# A minibinder along an exposed strand of LpqN

The binder covered a strand on the surface of the mycobacterial lipoprotein LpqN, together with the loop leading into it and part of a neighbouring helix. All structures and binding effects described here were computed, and none was measured in an experiment.

Target sequence: MPGSPTLTVGVPEGFSEATSHGEGVRLTGPAGMTAEITLTPTSRDARDDFERYSDDRVKKYPINSVSVLPGDLCGYSGQKLMGMVAEQPGKATDYADRIVHLWTNSGDFLAVVRLEAPGETPGFDEARSAMLADFGVTMPG

Starting binder, 78 residues: MPKYKKYRFRVEGKKDGEVVFTKRVTRVVEADASIDGIIERIRADAEALAEEQDADELILTVLVPGEPYTIIIIRLEQ

Co-folded model of the target and the binder:
């Protein structure tokens, strides 16, 4: 998109195969882990975007958790999210997200790096640490 | 009478009176089941986050259907 920022995200070991679609890129990792990187235009402020994002993450699952930690990046508001969701006991999905609200002269964007894995997947903690790490942002112009 | 109950838990971790992290948990359990194990796990997880974020206080709220709120305040060692 002309006038939009560019994200540079480090890919954790074992993740590969970038599939571009829509406003994002999807990666496949070992043991059923998946990641997705998106950059989406938004007209909402950071607080509103973050509240909606965390609610949407968990609202359709009867079993869930979300932890919300500070995640500001390069002076932009941001959050780190982590937790789990499940339709029933024993079939959980673990997740983590880094979400950052970017403002530019031509509009605002929500940058999201998300990771998901089946519950108790080996290597998830390491992948989570990598995916929640700071990533690069290059502004247009 | 429903066979299951939905419980909600909220945690605020504070440092010098300011919130530095939050946690929300939703569980569905059999209506007559004890939730003490769930509370212990949430507290342990919250204490780990508090150590990471240098929080000095945790406020845990247990929202139980048809019962008054339960609020647990935990002051952490400096």
């Amino acid at each position: 998109m002309p006038g939009s920022p560019t994200l540079t995200v480090g890919v954790p070991e074992g993740f590969s195969e970038a599939t571009s679609h829509g406003e994002g890129v999807r990666l496949t990792g070992p043991a059923g882990m998946t990641a997705e990187i998106t950059l989406t235009p938004t007209s909402r402020d950071a607080r509103d975007d973050f509240e909606r994002y965390s609610d949407d993450r968990v609202k359709k699952y009867p079993i869930n958790s979300v932890s919300v930690l500070p995640g500001d990046l390069c002076g932009y508001s941001g959050q780190k999210l982590m937790g789990m969701v499940a339709e029933q006991p024993g079939k959980a999905t673990d997740y983590a997200d880094r979400i950052v609200h970017l403002w530019t002269n031509s509009g605002d964007f929500l940058a999201v790096v998300r990771l998901e894995a089946p519950g108790e997947t080996p290597g998830f903690d390491e992948a989570r640490s990598a995916m929640l790490a700071d990533f690069g942002v290059t502004m247009p112009g | 009478m429903p066979k299951y109950k939905k419980y909600r838990f909220r945690v605020e971790g504070k440092k010098d009176g300011e919130v530095v992290f939050t946690k929300r948990v939703t569980r569905v359990v059999e209506a007559d089941a004890s939730i003490d194990g769930i509370i212990e796990r949430i507290r342990a997880d919250a204490e780990a986050l508090a150590e990471e974020q240098d929080a000095d206080e945790l406020i845990l709220t247990v929202l139980v259907p048809g019962e008054p709120y339960t609020i647990i305040i935990i002051r952490l060692e400096q």

The binder's second strand paired with the target strand through backbone hydrogen bonds to target Asn64, Val66 and Val68, while Leu49 and Gln53 of the binder's helix rested against target Leu69. Each candidate was compared with the parent, the best design up to that point. Below, residues belong to the binder unless assigned to the target.

## The paired strand and the fold behind it

The first candidate changed Lys23 to His, Thr26 to Gly and Ile38 to Leu. Lys23 had lain against target Ser67 and hydrogen-bonded to it, Thr26 had bonded to target Asn64 through backbone and side chain, and helix residue Ile38 had no steady target contact. The modelled interaction became stronger, and this candidate became the parent. His23 kept the hydrogen bond without the packing, and Gly26 held target Asn64 through backbone alone. Arg27 now packed against target Ile63, while Val25 eased away from target Ser65. Removing the threonine side chain may have let the strand settle differently, although no replacement was tested alone.

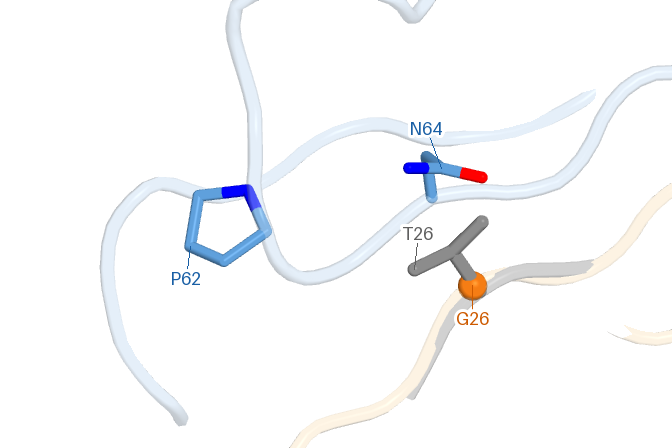
Thr26 to Gly beside target Pro62 and Asn64, with the old side chain in gray, the new residue in orange and target residues in blue. The close-ups each come from a single predicted structure, whose polar contacts are dashed; the text follows the consensus of the predictions, so the two can differ.

The next candidate combined Val25 to Asp with Arg27 to Phe. Val25 had only grazed target Asn64 and Ser65, whereas Arg27 had packed on target Ile63 and hydrogen-bonded to the backbone of target Asn64. A large predicted loss followed, and the binder could not be placed reliably. Aspartate is a poor strand former and phenylalanine cannot donate arginine's hydrogen bond, so either could have contributed.

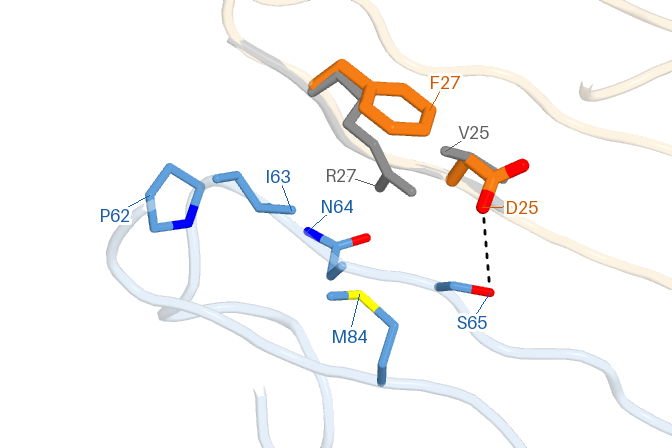
Arg27 to Phe and Val25 to Asp near target Ile63, Asn64 and Ser65.

Asp36 to Ser and Glu77 to Asn removed negative charges from helix and loop positions with no lasting target contact. The pair was predicted to be harmless but brought no gain, and was not kept. Both new residues also stayed clear of the target.

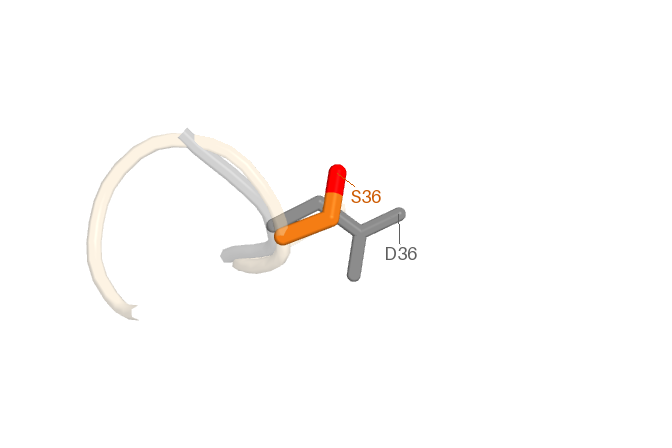
Asp36 to Ser, with no target residue close enough to draw.

Arg27 to Ala and Val28 to Ala shortened the residue that engaged target Ile63 and Asn64, and its neighbour, which lay against target Pro62. The modelled interaction weakened. Both alanines merely brushed target Pro62, presumably because a methyl group was too short to maintain the former contacts.

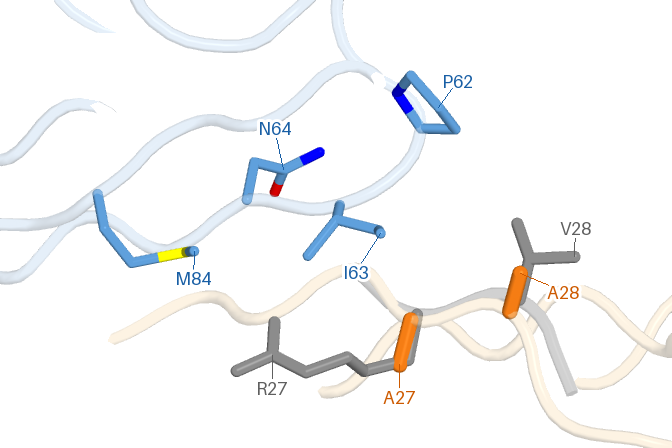
Arg27 to Ala and Val28 to Ala near target Pro62, Ile63 and Asn64.

Arg43 to Val, in the helix, was paired with Ile73 to Thr, in the fourth strand. Neither original residue steadily touched the target. The combination was predicted to be helpful and was carried forward. The new residues made no steady target contact either, so any benefit was probably indirect, perhaps through the binder's own fold.

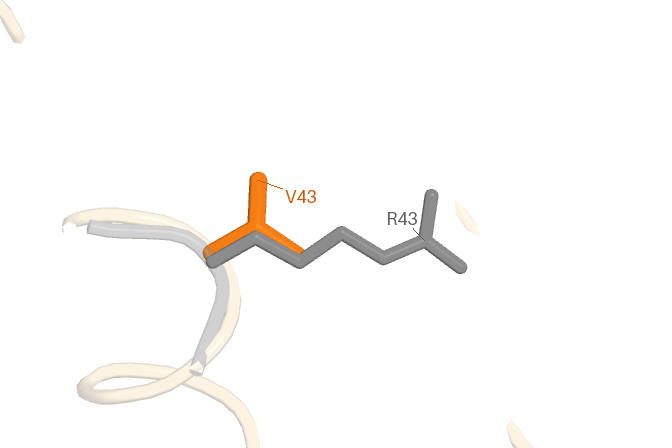
Arg43 to Val, with no target residue in drawing range.

Another candidate changed Thr22 to Pro, Gly26 to Asp and Gln53 to Arg. Thr22 and Gly26 had paired with the backbone of target Val68 and Asn64, respectively, and Gln53 had packed against target Leu69 and Pro70. The set was predicted to be very harmful, and no dependable binding arrangement emerged. Proline lacks the amide hydrogen used in strand pairing, which made it a plausible cause, though not an isolated one.

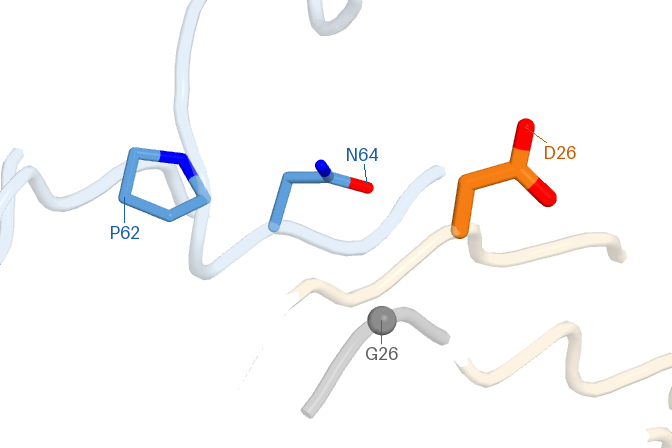
Gly26 to Asp beside target Pro62 and Asn64.

Leu63 to Met and Ile71 to Val altered the third and fourth strands, at sites without steady target contact. The result was a predicted gain, and both replacements entered the parent. Met63 and Val71 likewise stayed off the interface. Altered packing within the binder was a possible explanation, but the contacts offered none.

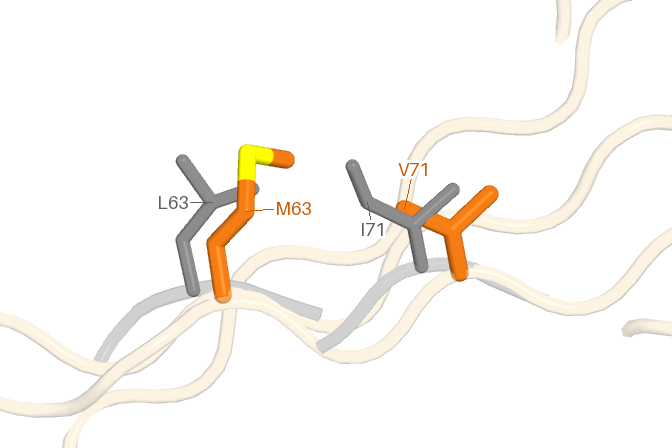
Leu63 to Met and Ile71 to Val, with no target residue near enough to show.

## The strand opposite target Asn64 and Val66

Gly26 to Thr, Met63 to Leu and Thr73 to Ile restored starting residues. Of the outgoing residues, only Gly26 had engaged the target, at Asn64. The modelled interaction became much weaker. Thr26 kept the backbone pairing and regained its side-chain hydrogen bond, while Leu63 and Ile73 remained out of contact. The contacts did not explain the loss, but each reversal undid part of an earlier gain.

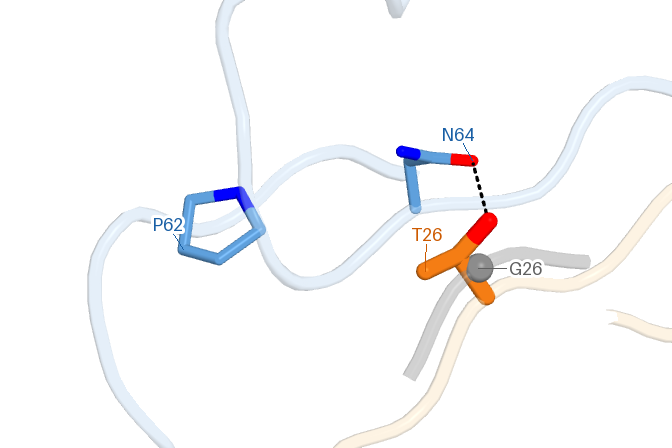
Gly26 to Thr next to target Pro62 and Asn64.

Phe21 to Tyr, Arg24 to His and Val28 to Thr were tried together. Phe21 had lightly touched target Val68 and Leu69, and Val28 by now only skimmed target Pro62. Arg24 had formed a salt bridge with target Asp55, a hydrogen bond with target Ser54, and both packing and backbone pairing with target Val66. The predicted loss was large. His24 retained the contacts with target Val66 but lost those with the target helix, probably because histidine is shorter and mostly uncharged. Tyr21 packed on target Leu69 while Leu49 lost its contact there, and Thr28 still only skimmed target Pro62.

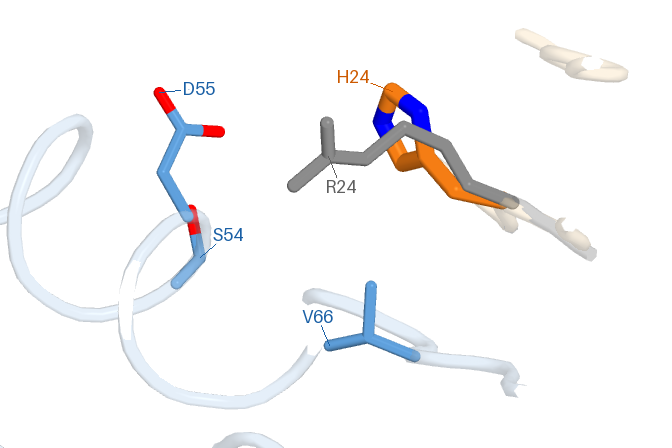
Arg24 to His with target Ser54, Asp55 and Val66.

Ile42 to Val and Asp54 to Glu were conservative replacements in the binder's helix and the following loop, where neither residue held a target contact. The modelled interaction was essentially unchanged, and the parent stayed. The new side chains also lay off the interface.

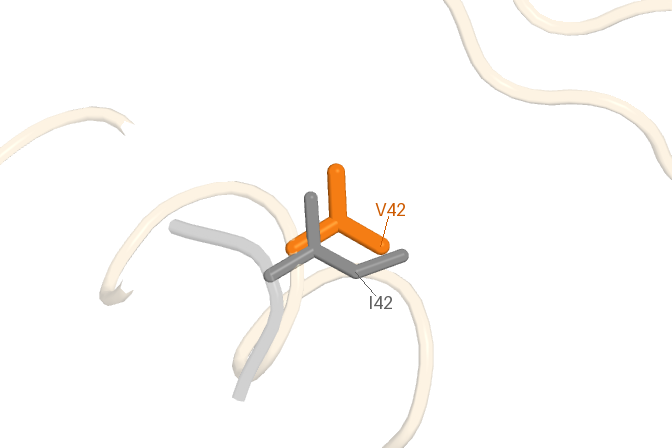
Ile42 to Val, with no target residue close enough to appear.

Phe21 to Lys, Arg24 to Lys and Val28 to Thr revisited the arginine that joined target Ser54, Asp55 and Val66, along with the light contacts at either end of the strand. This combination was predicted to be severely harmful, leaving the binder's position uncertain. Lysine preserved the charge at position 24 but lacked arginine's broad, flat hydrogen-bonding group. That difference may have mattered, as may exchanging the aromatic ring at position 21 for a charge.

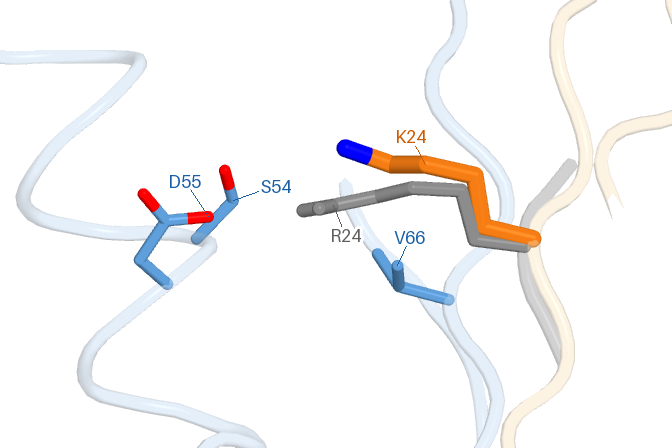
Arg24 to Lys with target Ser54, Asp55 and Val66.

Thr22 to Arg, Gly26 to Ile and Arg27 to Ala replaced residues that had bonded to target Val68 and Asn64 and packed on target Ile63. The modelled interaction was far weaker, with no trustworthy placement of the binder. Alanine probably gave up the contacts of Arg27 again, and the other replacements may have added to the cost.

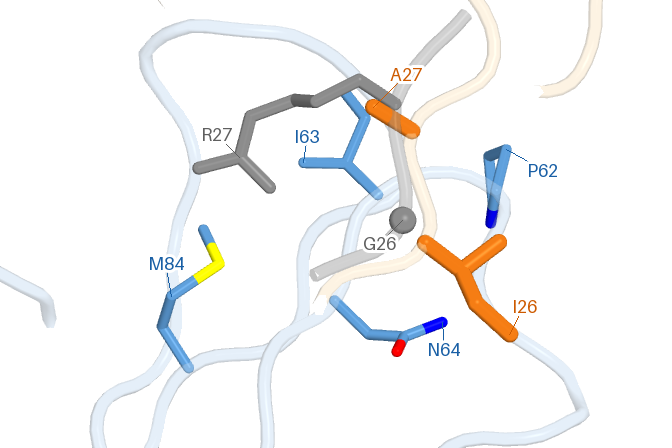
Gly26 to Ile and Arg27 to Ala near target Pro62, Ile63 and Asn64.

Gly26 to Thr was then combined with Pro68 to Gly, in a binder loop, and Thr70 to Ile, in the fourth strand. Only Gly26 had held the target, through Asn64. A large predicted loss resulted. Thr26 still paired with and hydrogen-bonded to target Asn64, and the other new residues made no steady contact. Threonine at position 26 had now featured twice in a large loss, suggesting that it suited the site less well than glycine, although a more flexible loop could also have contributed here.

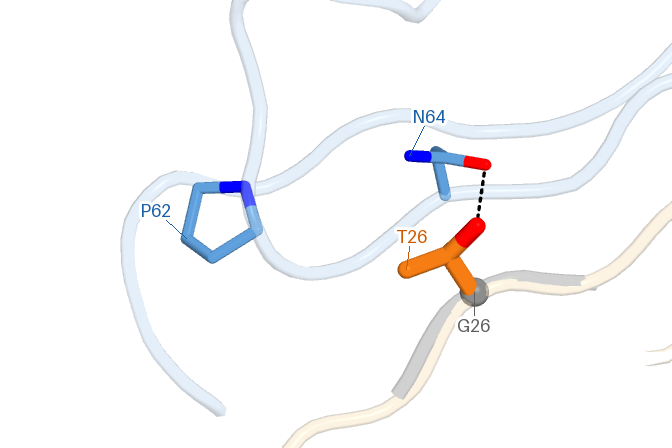
Gly26 to Thr alongside target Pro62 and Asn64.

## The contacts around target Ile63, Ser65 and Leu69

Gly26 to Ser, Arg27 to Pro and Gln53 to Ala altered the residues touching target Asn64, Ile63 and Leu69. Together they were predicted to be harmful. Ser26 remained bonded to target Asn64, but Pro27 lost steady contact and Ala53 scarcely reached target Leu69. Val28 newly packed on target Ile63 and Pro89, and Leu49 on target Ser67, which apparently did not make up for the longer side chains removed.

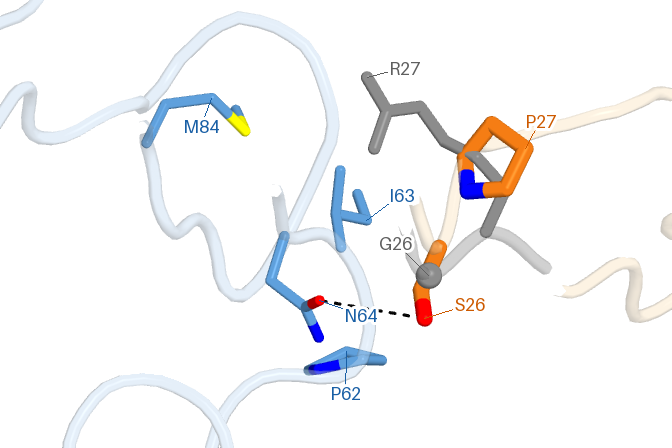
Gly26 to Ser and Arg27 to Pro near target Pro62, Ile63 and Asn64.

Val25 to Tyr and Val28 to Met enlarged side chains that had only grazed the target, the former at Asn64 and Ser65 and the latter at Pro62. The modelled interaction weakened sharply, and no reliable complex was obtained. The added bulk may have disturbed the strand, or the valines may have been needed for its shape.

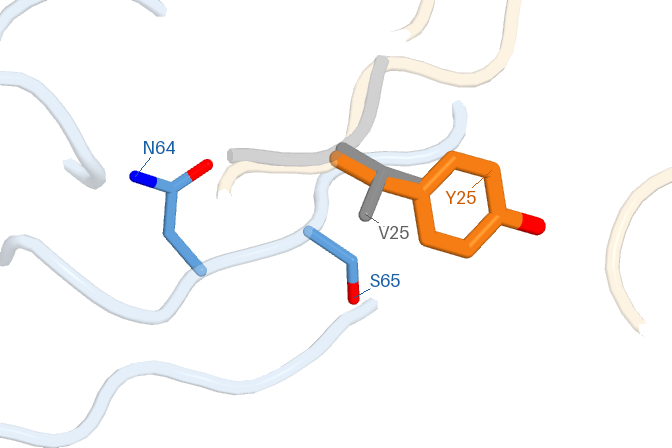
Val25 to Tyr beside target Asn64 and Ser65.

Ile42 to Val returned alongside Val62 to Ile, in the binder's third strand. Neither site had been in steady contact with the target. The exchange was predicted to be neutral and was not retained. Both positions stayed off the interface and seemed to tolerate similar hydrophobic residues.

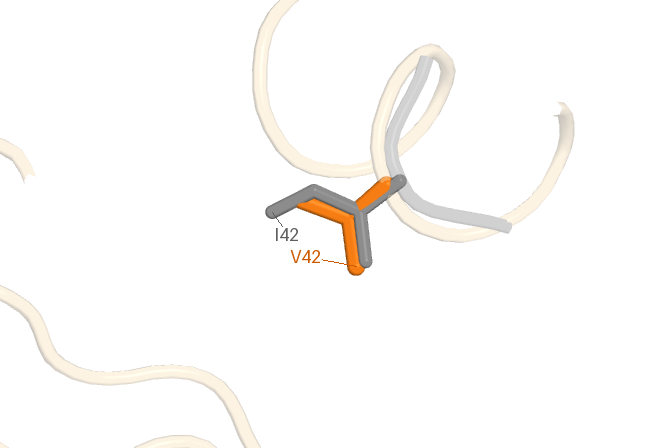
Ile42 to Val, again with no target residue in range.

Val25 to Glu and Arg27 to His changed the light contact with target Asn64 and Ser65 and the firmer hold on target Ile63 and Asn64. The outcome was a predicted loss. Glu25 packed against target Ser65 and His23 gained a hydrogen bond to the backbone of target Val66, but His27 only brushed target Pro62. Losing the reach of arginine probably outweighed the new contacts.

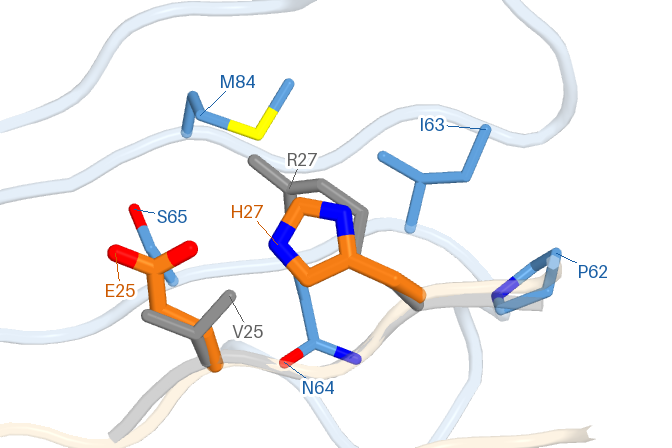
Arg27 to His and Val25 to Glu near target Pro62, Ile63, Asn64 and Ser65.

Val25 to Ser and Leu49 to Gln put polar groups in place of hydrophobic residues, one grazing target Asn64 and Ser65 and the other packed on target Leu69. The pair was predicted to be strongly harmful. Ser25 packed on target Ser65 and Gln49 still lay against target Leu69, but Arg27 lost its packing on target Ile63 and Gln53 its packing on target Leu69. The outgoing residues may therefore have helped hold the strand and helix in position.

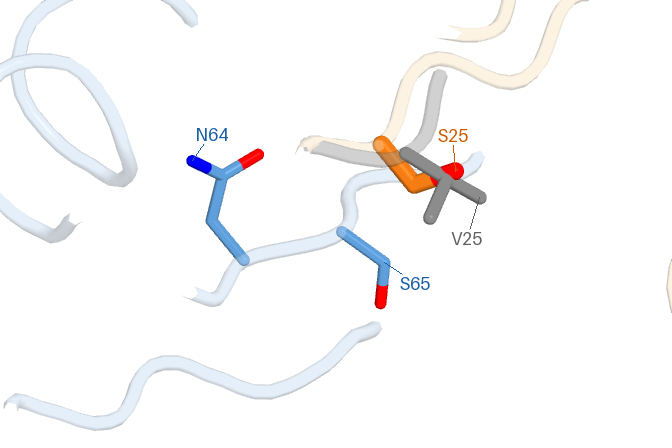
Val25 to Ser beside target Asn64 and Ser65.

## The complete interface

The best design was the one formed when Leu63 to Met and Ile71 to Val were added. It also carried Lys23 to His, Thr26 to Gly, Ile38 to Leu, Arg43 to Val and Ile73 to Thr. Its modelled interaction was far stronger than that of the starting binder, and its interface was predicted with confidence.

Final binder: MPKYKKYRFRVEGKKDGEVVFTHRVGRVVEADASIDGLIERIVADAEALAEEQDADELILTVMVPGEPYTVITIRLEQ

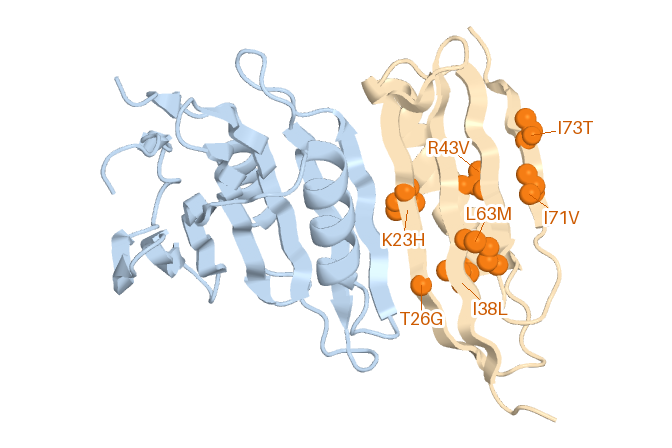
The final complex, with the target in pale blue, the binder in pale orange and side chains that differ from the start as orange spheres.

The predictions favored a binder strand whose backbone paired with target Val68, Val66 and Asn64 through positions 22, 24 and 26. They favored arginine at 24, reaching target Ser54 and Asp55, and arginine at 27, lying on target Ile63 and bonding to the backbone of target Asn64. Glycine was preferred at 26, histidine at 23 supplied a hydrogen bond to target Ser67, and Leu49 and Gln53 covered target Leu69. Some predicted gains came from outside the interface, so the supporting fold also deserved attention.

The changes to avoid were proline in the paired strand, replacement of either arginine, a side chain at 26, charged, polar or bulky substitutes for Val25, and a polar residue at 49. Each appeared only in combination with other replacements, so these preferences remained inferences from predicted losses.